Substitutions in a nanobody against a bacterial CoA-binding domain-containing protein

The surface this nanobody covered on its target, a bacterial CoA-binding domain-containing protein, was assembled from helices, strands and their connecting loops. It offered prolines and aliphatic side chains, stretches of accessible backbone, and a few polar and charged groups.

Target sequence: MFNNPGPAAIKALLQRTRSIAVVGLSPHPKRPSHSVARHMQQFGYRVVPVRPMMEEVLGEKAYTSLTELPFPVDIVNVFRAAEHLPQLVEECIRIACPAIWIQQGIVNEEAAQRASQAGLIVVMDRCIYRDYLELMV

Starting nanobody: QVQLQESGGGLVQAGGSLRLSCAASGNTSSIVRTGWYRQAPGKEREFVAGIYVGITNYADSVKGRFTISRDNAKNTVYLQMNSLKPEDTAVYYCAARLAYEIGIYWGQGTQVTVSS

Here is the predicted structure of the unmutated complex.
């Protein structure tokens, strides 16, 4: 059974994070993925868009997939439907990303367990922007 | 450049305890995550325990029995292994992820053998 880290652990993660790959980052300002990513960018995080068929989002170069990133990231923040999580978890394991953050409303217990048992820190069904406001401000 | 050196392995009876050490040398200030993995004969290497920014996590098979900790002054990470079982028999590897570099640095491994 998967359980999220407690508030102190989530705060520690956000304090040490510098770069966030945002999977499913929409270029449309009204979408939650765009709004959340923009706010995290304003807080000082390097936001790295990961989505196909785009060259740039929020002023940052977009990459087609996690495995194409030419540098490490500290958090993979996911705004994709739960059916995509198993493949994304395998990609996170492959690139040795230390943490995966699955946004509010997206749940896949088996994928979260797979990631946790492979050694990733997993946050699921929480909004990274909201948690930042609660824990860091 | 980081080098990892494991120690503390050996033969122990079931129910016993061992403490593994992973000493890091070189550019150790870049280490952001340290973990323990193990590989039993004929099996794939598996995650055991990790520590990242003070957050610890454990494979279910060792949770409650193993504890990972760090001594920053000695650049050393420990794995305290209690209530050992024969299925814990494996080569244990220390692994480190560095800031700003892709990949994982691995130690050479230390053998742990748990007899019944």
């Amino acid at each position: 059974m998967f359980n999220n880290p407690g508030p102190a652990a989530i705060k520690a993660l956000l304090q040490r994070t510098r770069s966030i790959a945002v999977v499913g980052l929409s270029p449309h300002p009204k979408r939650p993925s765009h709004s959340v990513a923009r706010h995290m960018q304003q807080f000082g995080y390097r936001v790295v868009p990961v989505r196909p068929m785009m060259e740039e989002v929020l002023g940052e170069k977009a990459y087609t997939s996690l495995t194409e990133l030419p540098f490490p990231v500290d958090i993979v923040n996911v705004f994709r439907a739960a059916e995509h999580l198993p493949q994304l978890v395998e990609e996170c394991i492959r690139i040795a990303c230390p943490a995966i953050w699955i946004q509010q409303g997206i749940v896949n217990e088996e994928a979260a367990q797979r990631a946790s048992q492979a050694g990733l820190i997993v946050v699921m069904d929480r909004c990274i922007y909201r948690d930042y406001l609660e824990l860091m401000v | 450049q980081v080098q990892l050196q494991e120690s503390g392995g050996g033969l122990v009876q079931a129910g016993g305890s061992l403490r593994l050490s992973c000493a890091a040398s070189g550019n150790t200030s870049s280490i952001v995550r340290t973990g323990w993995y193990r590989q039993a004969p004929g099996k794939e290497r598996e995650f055991v325990a990790g520590i990242y920014v003070g957050i610890t996590n454990y494979a279910d098979s060792v949770k409650g029995r193993f504890t990972i900790s760090r001594d920053n002054a000695k650049n050393t990470v420990y794995l305290q292994m209690n209530s050992l079982k024969p299925e814990d028999t494996a080569v244990y590897y220390c692994a480190a992820r560095l800031a700003y570099e892709i990949g994982i640095y691995w130690g050479q491994g230390t053998q742990v053998t748990v007899s019944s």

All the structures here, and every gain, loss or lack of change, were computational estimates rather than measurements. Residues are numbered sequentially along each chain, not by an antibody scheme.

In the starting model, CDR2 lay across target Ala9, Leu13, Arg16, Pro98 and Ile121. Binder Arg33 and Asn57 hydrogen-bonded to the target backbone around Gly119, with framework Phe47 alongside and framework Asp60 bonded to target Gln113 and Gln117. CDR3 covered target Ala96 and the loop from Pro70 to Asp74. Each candidate was made from, and compared with, the best design so far, called the parent sequence.

1. A59L, in CDR2, was favored by the calculation. Alanine had only grazed target Gln117, whereas the longer leucine rested against it, and binder Asn57 also gained packing against target Gly119. Better coverage of the helical glutamine was the likely benefit, and Leu59 was carried forward.

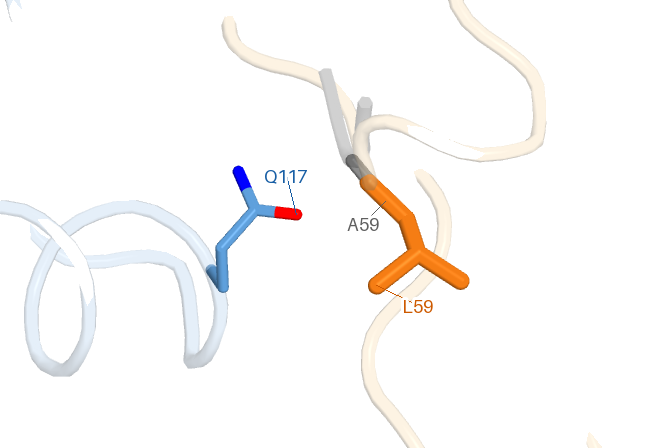
A59L is shown beside target Gln117, with the old side chain in gray, the new one in orange and the target residue in blue. Only one of the repeated predictions is pictured each time, with dashes for its possible hydrogen bonds; some don't hold up in repeat predictions, and the text doesn't count them.

2. I104M, in CDR3, was predicted to be tolerated, with no real gain. Methionine lay against target Ala96 just as isoleucine had, suggesting that this small nonpolar contact was served about equally by a branched or an unbranched chain. The parent sequence kept Ile104.

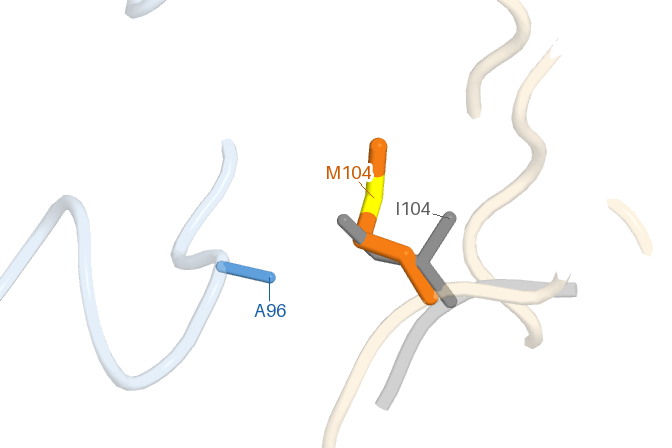
The I104M substitution is shown next to target Ala96.

3. V53Y/Y58S/R97Y/I104Y came out far behind in the prediction. In CDR3, Arg97 had formed a salt bridge with target Asp74 and hydrogen bonds to the backbone of target Val73 and Ala96; tyrosine offered only packing against Ala96 and Pro98. In CDR2, position 58 lost its backbone hydrogen bond to target Gln117. The tyrosines at 53 and 104 kept the existing contacts with target Arg16 and Ala96. Losing the arginine's polar network was a plausible cost, though it could not be separated from the other changes.

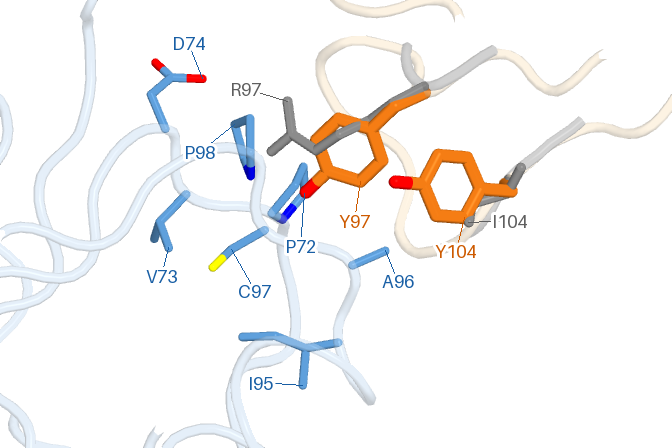
R97Y and I104Y are shown with target Pro72 to Asp74 and Ile95 to Pro98.

4. Y52N, in CDR2, was predicted to impair binding severely. The tyrosine ring had lain against target Leu13, Pro98 and Ile121, and with asparagine there the nanobody could not be placed reliably. A short polar amide was presumably a poor cover for this nonpolar patch.

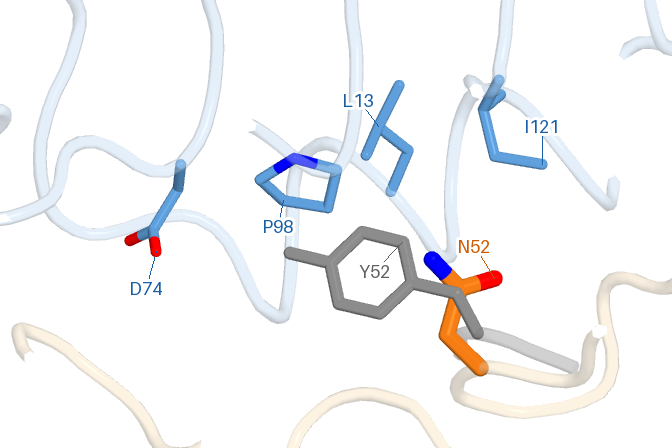
Y52N is laid onto the parent's pose, near target Leu13, Asp74, Pro98 and Ile121.

5. I102T, in CDR3, was disfavored by the calculation. Isoleucine had contacted target Pro70 and Phe71, while threonine met Phe71 and Pro72. The residue thus stayed on the same loop, but a smaller, hydroxyl-bearing side chain probably suited this run of nonpolar rings less well.

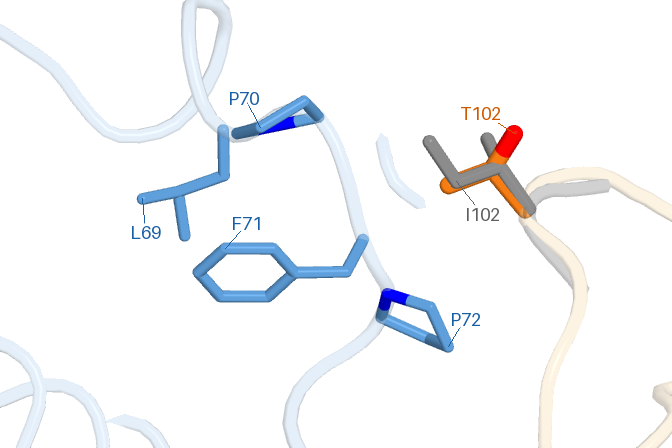
I102T is shown against target Leu69, Pro70, Phe71 and Pro72.

6. R33K/I55L came out ahead in the prediction. In CDR1, lysine preserved the arginine's hydrogen bond to the backbone of target Gly119, and in CDR2, leucine met target Ala9 and Ile121 as isoleucine had. With the partners unchanged, the contacts did not explain the gain, and neither substitution could be credited alone. Both entered the parent sequence.

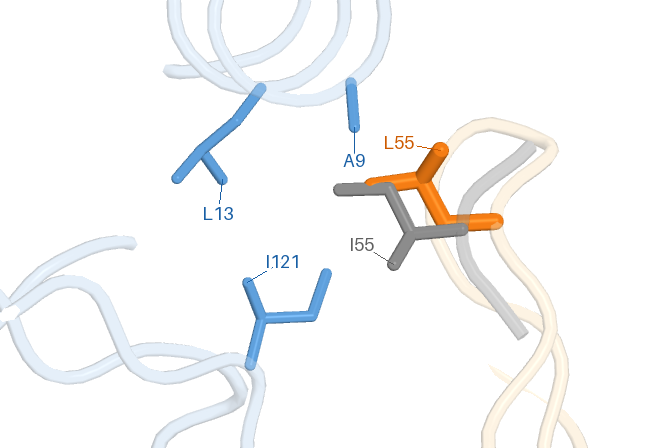
I55L is shown with target Ala9, Leu13 and Ile121.

7. Y52Q/N57D, both in CDR2, was predicted to be highly damaging. Tyr52 had covered target Pro98 and Ile121, and Asn57 had bonded to the backbone of target Gly119. The candidate sat differently on the target, with Gln52 bonded to the backbone of target Ile93 and Asp57 in a salt bridge with target Arg94. Removing a ring and a side-chain hydrogen-bond donor may have undone the original arrangement, and the new polar contacts evidently did not compensate.

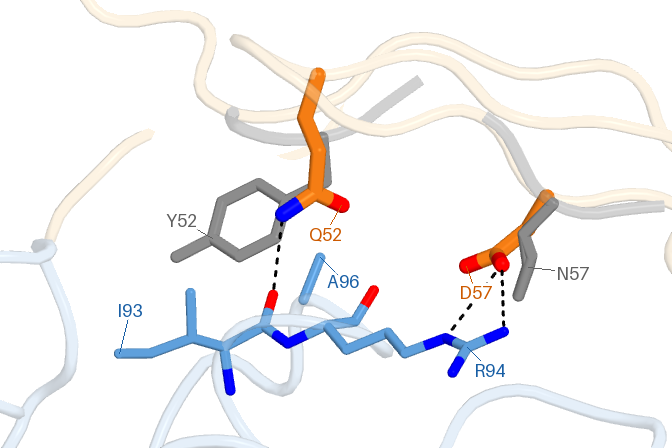
Y52Q and N57D are shown near target Ile93, Arg94 and Ala96, with the parent laid onto the new pose.

8. G103F, in CDR3, was expected to hurt badly. Glycine had lightly brushed target Ile95 and Ala96, yet the much larger phenylalanine found no lasting partner. Neighboring binder Ile102 lost contact with target Pro70, although binder Tyr58 gained a backbone hydrogen bond to target Gln117. The loop may have depended on glycine's small size or backbone freedom to sit against the target.

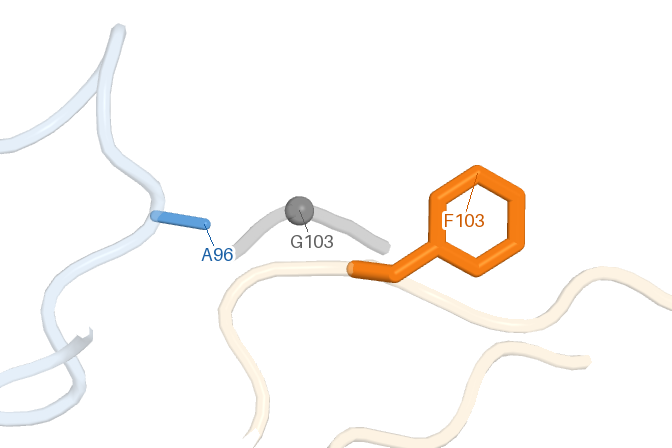
The G103F substitution is shown beside target Ala96.

9. Y52V/N57R/R97K/I102V was strongly disfavored, and the calculation gave no dependable arrangement of the complex. The parent's residues had engaged much of the site: Tyr52 at target Pro98 and Ile121, Asn57 at target Gly119, Arg97 at target Asp74 and nearby backbone, and Ile102 along target Pro70 to Pro72. Lysine conserved the charge at 97, but with so much else altered, its adequacy could not be judged.

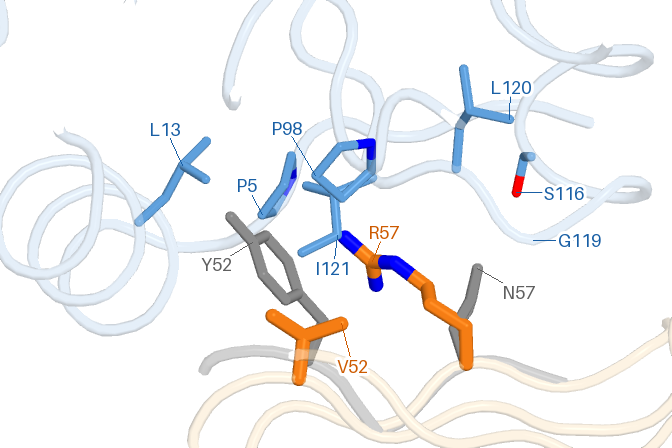
N57R and Y52V are laid onto the parent's pose, among target residues including Leu13, Pro98, Gly119 and Ile121.

10. R97E/G103R, both in CDR3, fell far behind the parent sequence in the prediction. Glutamate lost the arginine's salt bridge and backbone hydrogen bonds and only skimmed target Ala96; its negative charge was probably unwelcome near target Asp74. Arg103 supplied no replacement, making no persistent contact where glycine had grazed target Ile95 and Ala96.

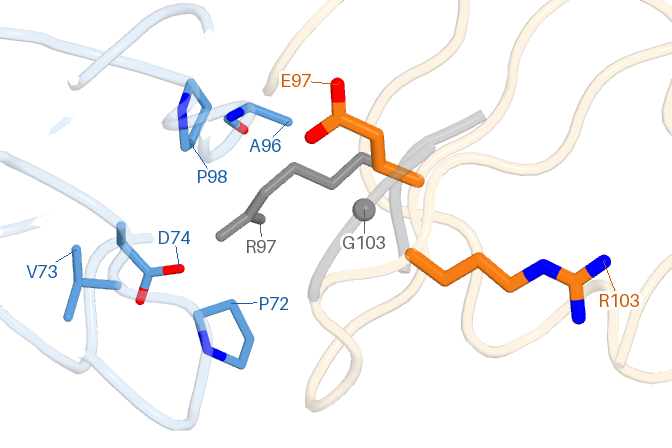
R97E and G103R are shown with target Pro72, Val73, Asp74, Ala96 and Pro98.

11. A99D, in CDR3, came out about level with the parent sequence. Alanine had scarcely reached target Pro72, whereas aspartate formed salt bridges with target Arg16 and Arg18, and binder Tyr100 gained packing against Arg18. The new carboxylate also lay close to target Asp74, so repulsion and the cost of shedding water may have offset the attraction. The substitution was not adopted from this candidate.

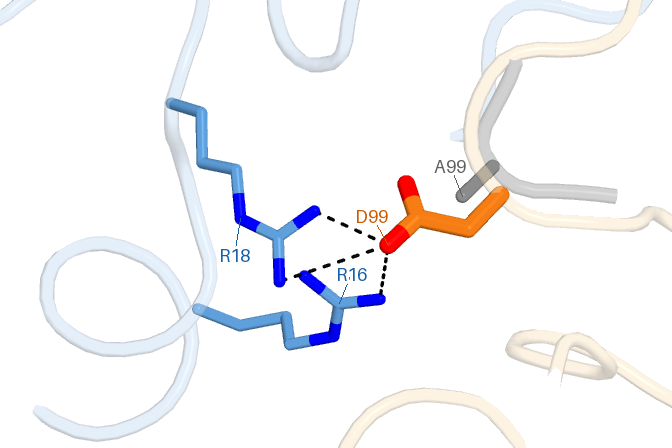
A99D is shown with target Arg16 and Arg18.

12. Y52R was predicted to be very damaging. The CDR2 tyrosine had rested on target Pro98 and Ile121, and no trustworthy placement emerged once it was replaced. Taken with Y52N, this suggested that length alone did not make up for the ring, and that the patch was poorly suited to a strongly polar or charged group.

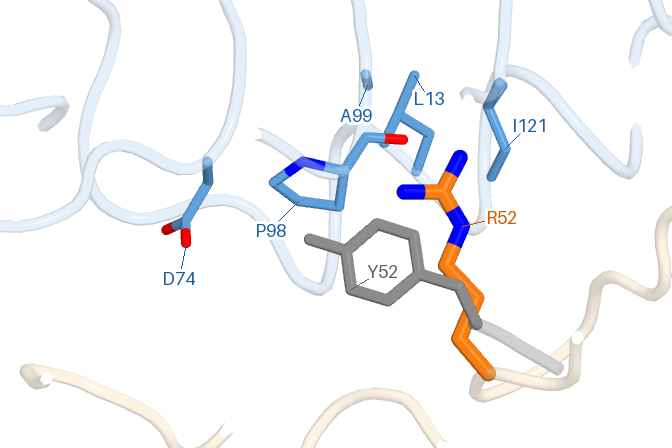
Y52R is laid onto the parent's pose, beside target Leu13, Asp74, Pro98, Ala99 and Ile121.

13. Y58K, in CDR2, was heavily disfavored by the calculation. Both residues made only marginal contact with target Gln117, so the interface contacts did not account for the loss. The tyrosine might have supported the nanobody's own local structure, though that remained conjecture.

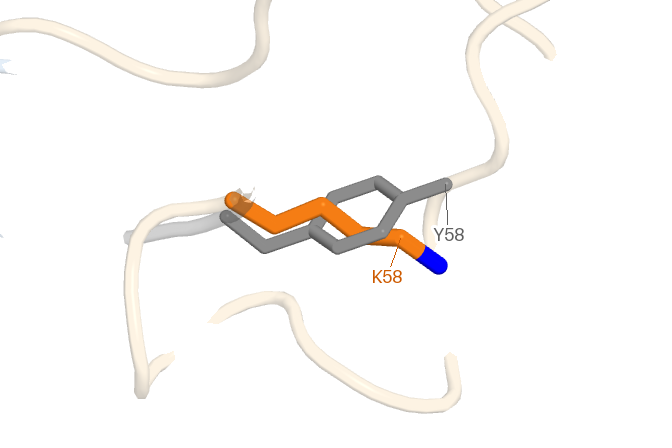
Y58K is shown with no target residue close enough to be drawn.

14. Y52F/V53A/A99D/I104L was predicted to improve binding. Where Tyr52 had met target Pro98 and Ile121, phenylalanine met Leu13, Arg16 and Pro98, keeping a ring on the patch without the hydroxyl. Ala53 and Leu104 retained the contacts with target Arg16 and Ala96, respectively. Asp99, like the alanine before it, only grazed target Pro72, this time forming no salt bridges. Elsewhere, binder Lys33, Arg97 and Ile102 gained packing against target Pro98, Ala96 and Ile95, respectively, while hydrogen bonds were lost from Arg97 to the Ala96 backbone and from binder Tyr100 to target Arg18. A closer nonpolar fit may have outweighed those losses, but no single substitution could take the credit. All four were carried forward.

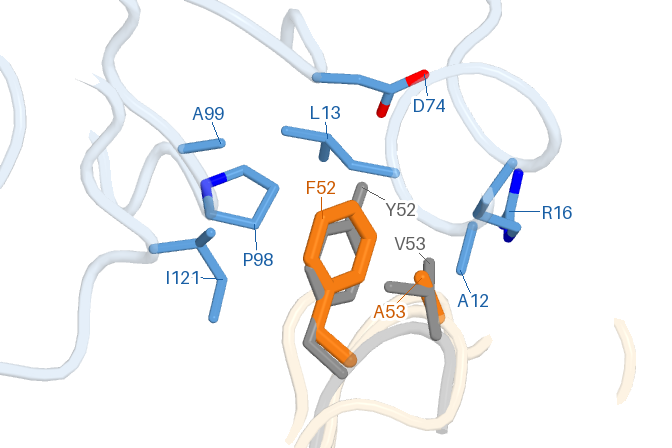
Y52F and V53A are shown among target residues including Leu13, Arg16, Pro98 and Ile121.

15. R97F/G103I was expected to hurt greatly, and the position of the nanobody became uncertain. Arg97 had lain against target Pro72, Ala96 and Pro98 while bonding to Asp74 and the Val73 backbone, and phenylalanine could have imitated only the nonpolar part of that role. Isoleucine also put a branched side chain where glycine had skirted target Ile95 and Ala96. Either change might have been enough.

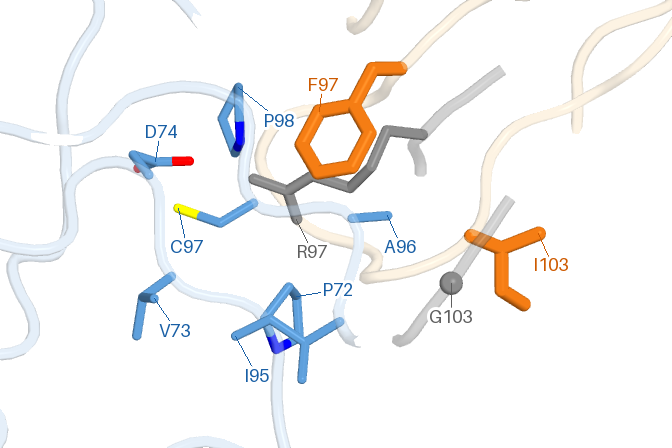
R97F and G103I are shown with target Pro72 to Asp74 and Ile95 to Pro98.

16. G103N came out far behind in the prediction. Glycine's light touch on target Ile95 and Ala96 gave way to no consistent contact, and binder Ile102 came off target Pro72. A modest polar side chain had now behaved much like a large aromatic one, strengthening the inference that CDR3 needed glycine here to seat its neighbor.

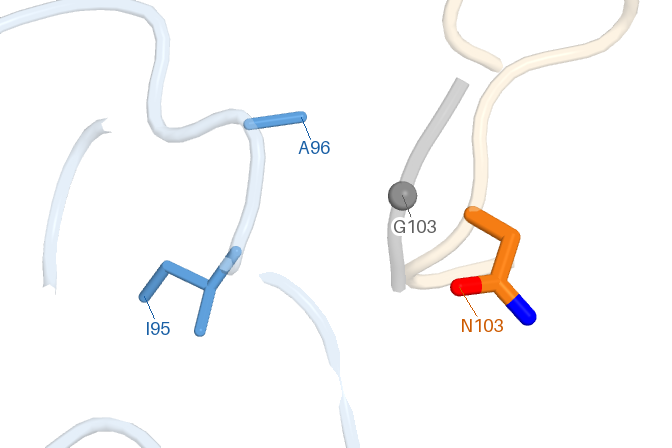
G103N is shown next to target Ile95 and Ala96.

17. A53G/L55R/I102L/G103R was predicted to impair binding sharply, with no reliable model of the complex. Gly53 removed the methyl group that had met target Arg16, and Arg55 put a charge where leucine had covered target Ala9 and Ile121. Leu102 reshaped the side chain that had lain along target Pro70 to Pro72 and Ile95. Given the single substitutions at 103, losing that glycine could have sufficed, so little could be concluded about the other three.

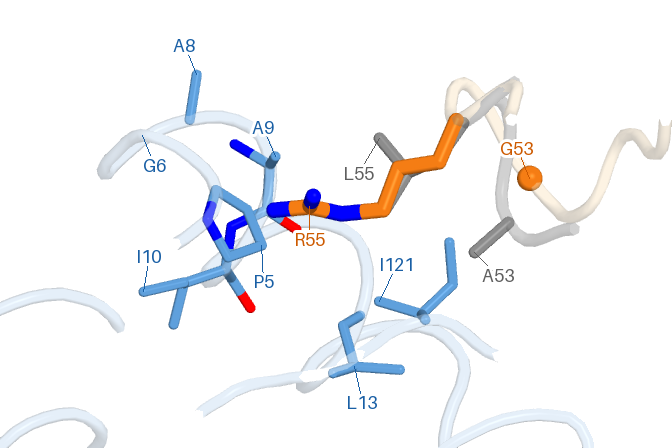
L55R and A53G are laid onto the parent's pose, near target residues including Ala9, Leu13 and Ile121.

18. K33F/F52W/Y100R/I102L was strongly disfavored by the calculation. Phe33 lost the lysine's contact with target Pro98 and its hydrogen bond to the Gly119 backbone. Trp52 kept the phenylalanine's partners and extended to target Asp74 and Ile121. Arg100, like tyrosine, hardly reached target Pro72, and Leu102 held target Pro70 to Pro72 but lost Ile95. CDR2 gained backbone-mediated hydrogen bonds with target Arg16 and Ser116, and its Leu55 traded target Ala9 for Leu13. Meanwhile, binder Arg97 lost its bond to target Val73 and its packing against Ala96. The losses at 33 and 97 plausibly outweighed the added contacts, although no one substitution could be blamed.

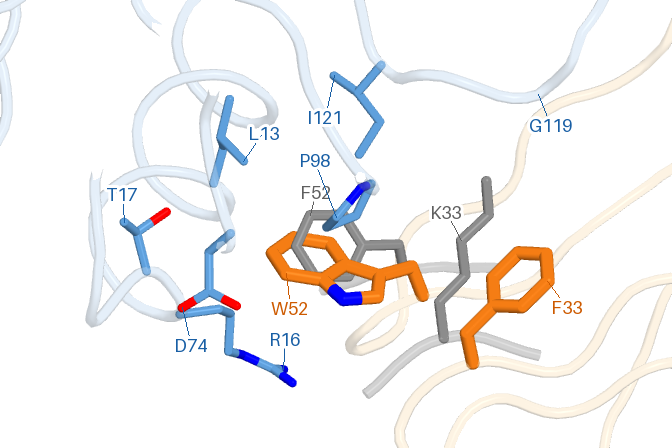
F52W and K33F are shown among target residues including Leu13, Arg16, Asp74, Pro98, Gly119 and Ile121.

The best design overall was candidate 14, which carried R33K/Y52F/V53A/I55L/A59L/A99D/I104L relative to the start. It came out far ahead of the starting nanobody in the prediction, and its interface was modelled with confidence.

Final sequence: QVQLQESGGGLVQAGGSLRLSCAASGNTSSIVKTGWYRQAPGKEREFVAGIFAGLTNYLDSVKGRFTISRDNAKNTVYLQMNSLKPEDTAVYYCAARLDYEIGLYWGQGTQVTVSS

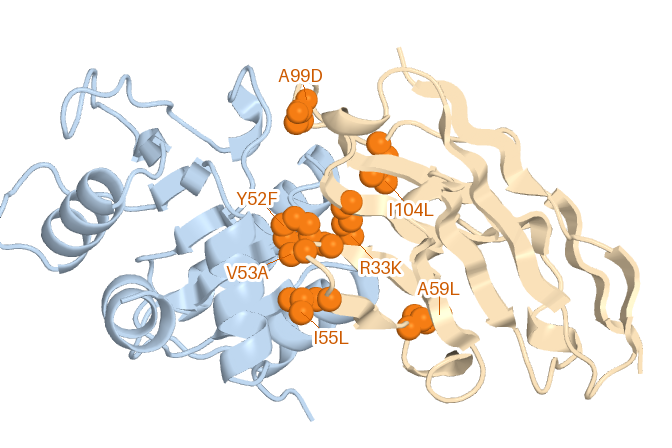
The whole final complex is shown with the target in pale blue, the binder in pale orange and the side chains that differ from the start as orange spheres.

Against this target, the predictions favored an aromatic ring at binder position 52, phenylalanine or tyrosine, over the patch around target Leu13 and Pro98. They favored glycine at 103, despite its minimal contact, next to a nonpolar isoleucine at 102 on the target's Pro70 to Pro72 loop. Every favored design also had Arg97, pairing with target Asp74 and nearby backbone, although it was only ever replaced along with other residues.

Around that core, the favored designs had lysine or arginine at 33 and asparagine at 57 to bond to the target backbone at Gly119, and aliphatic residues at 55 and 104 to cover target Ala9, Ile121 and Ala96. Leucine at 59, against target Gln117, was the only substitution predicted to help on its own. Framework Phe47 and Asp60 contributed contacts but were never varied.

The predictions argued against strongly polar or charged residues at 52, side chains at 103, threonine at 102 and lysine in place of Tyr58. New salt bridges brought no predicted advantage where they appeared, and the gains came mostly with conservative or nonpolar substitutions that kept the core of the interface in place.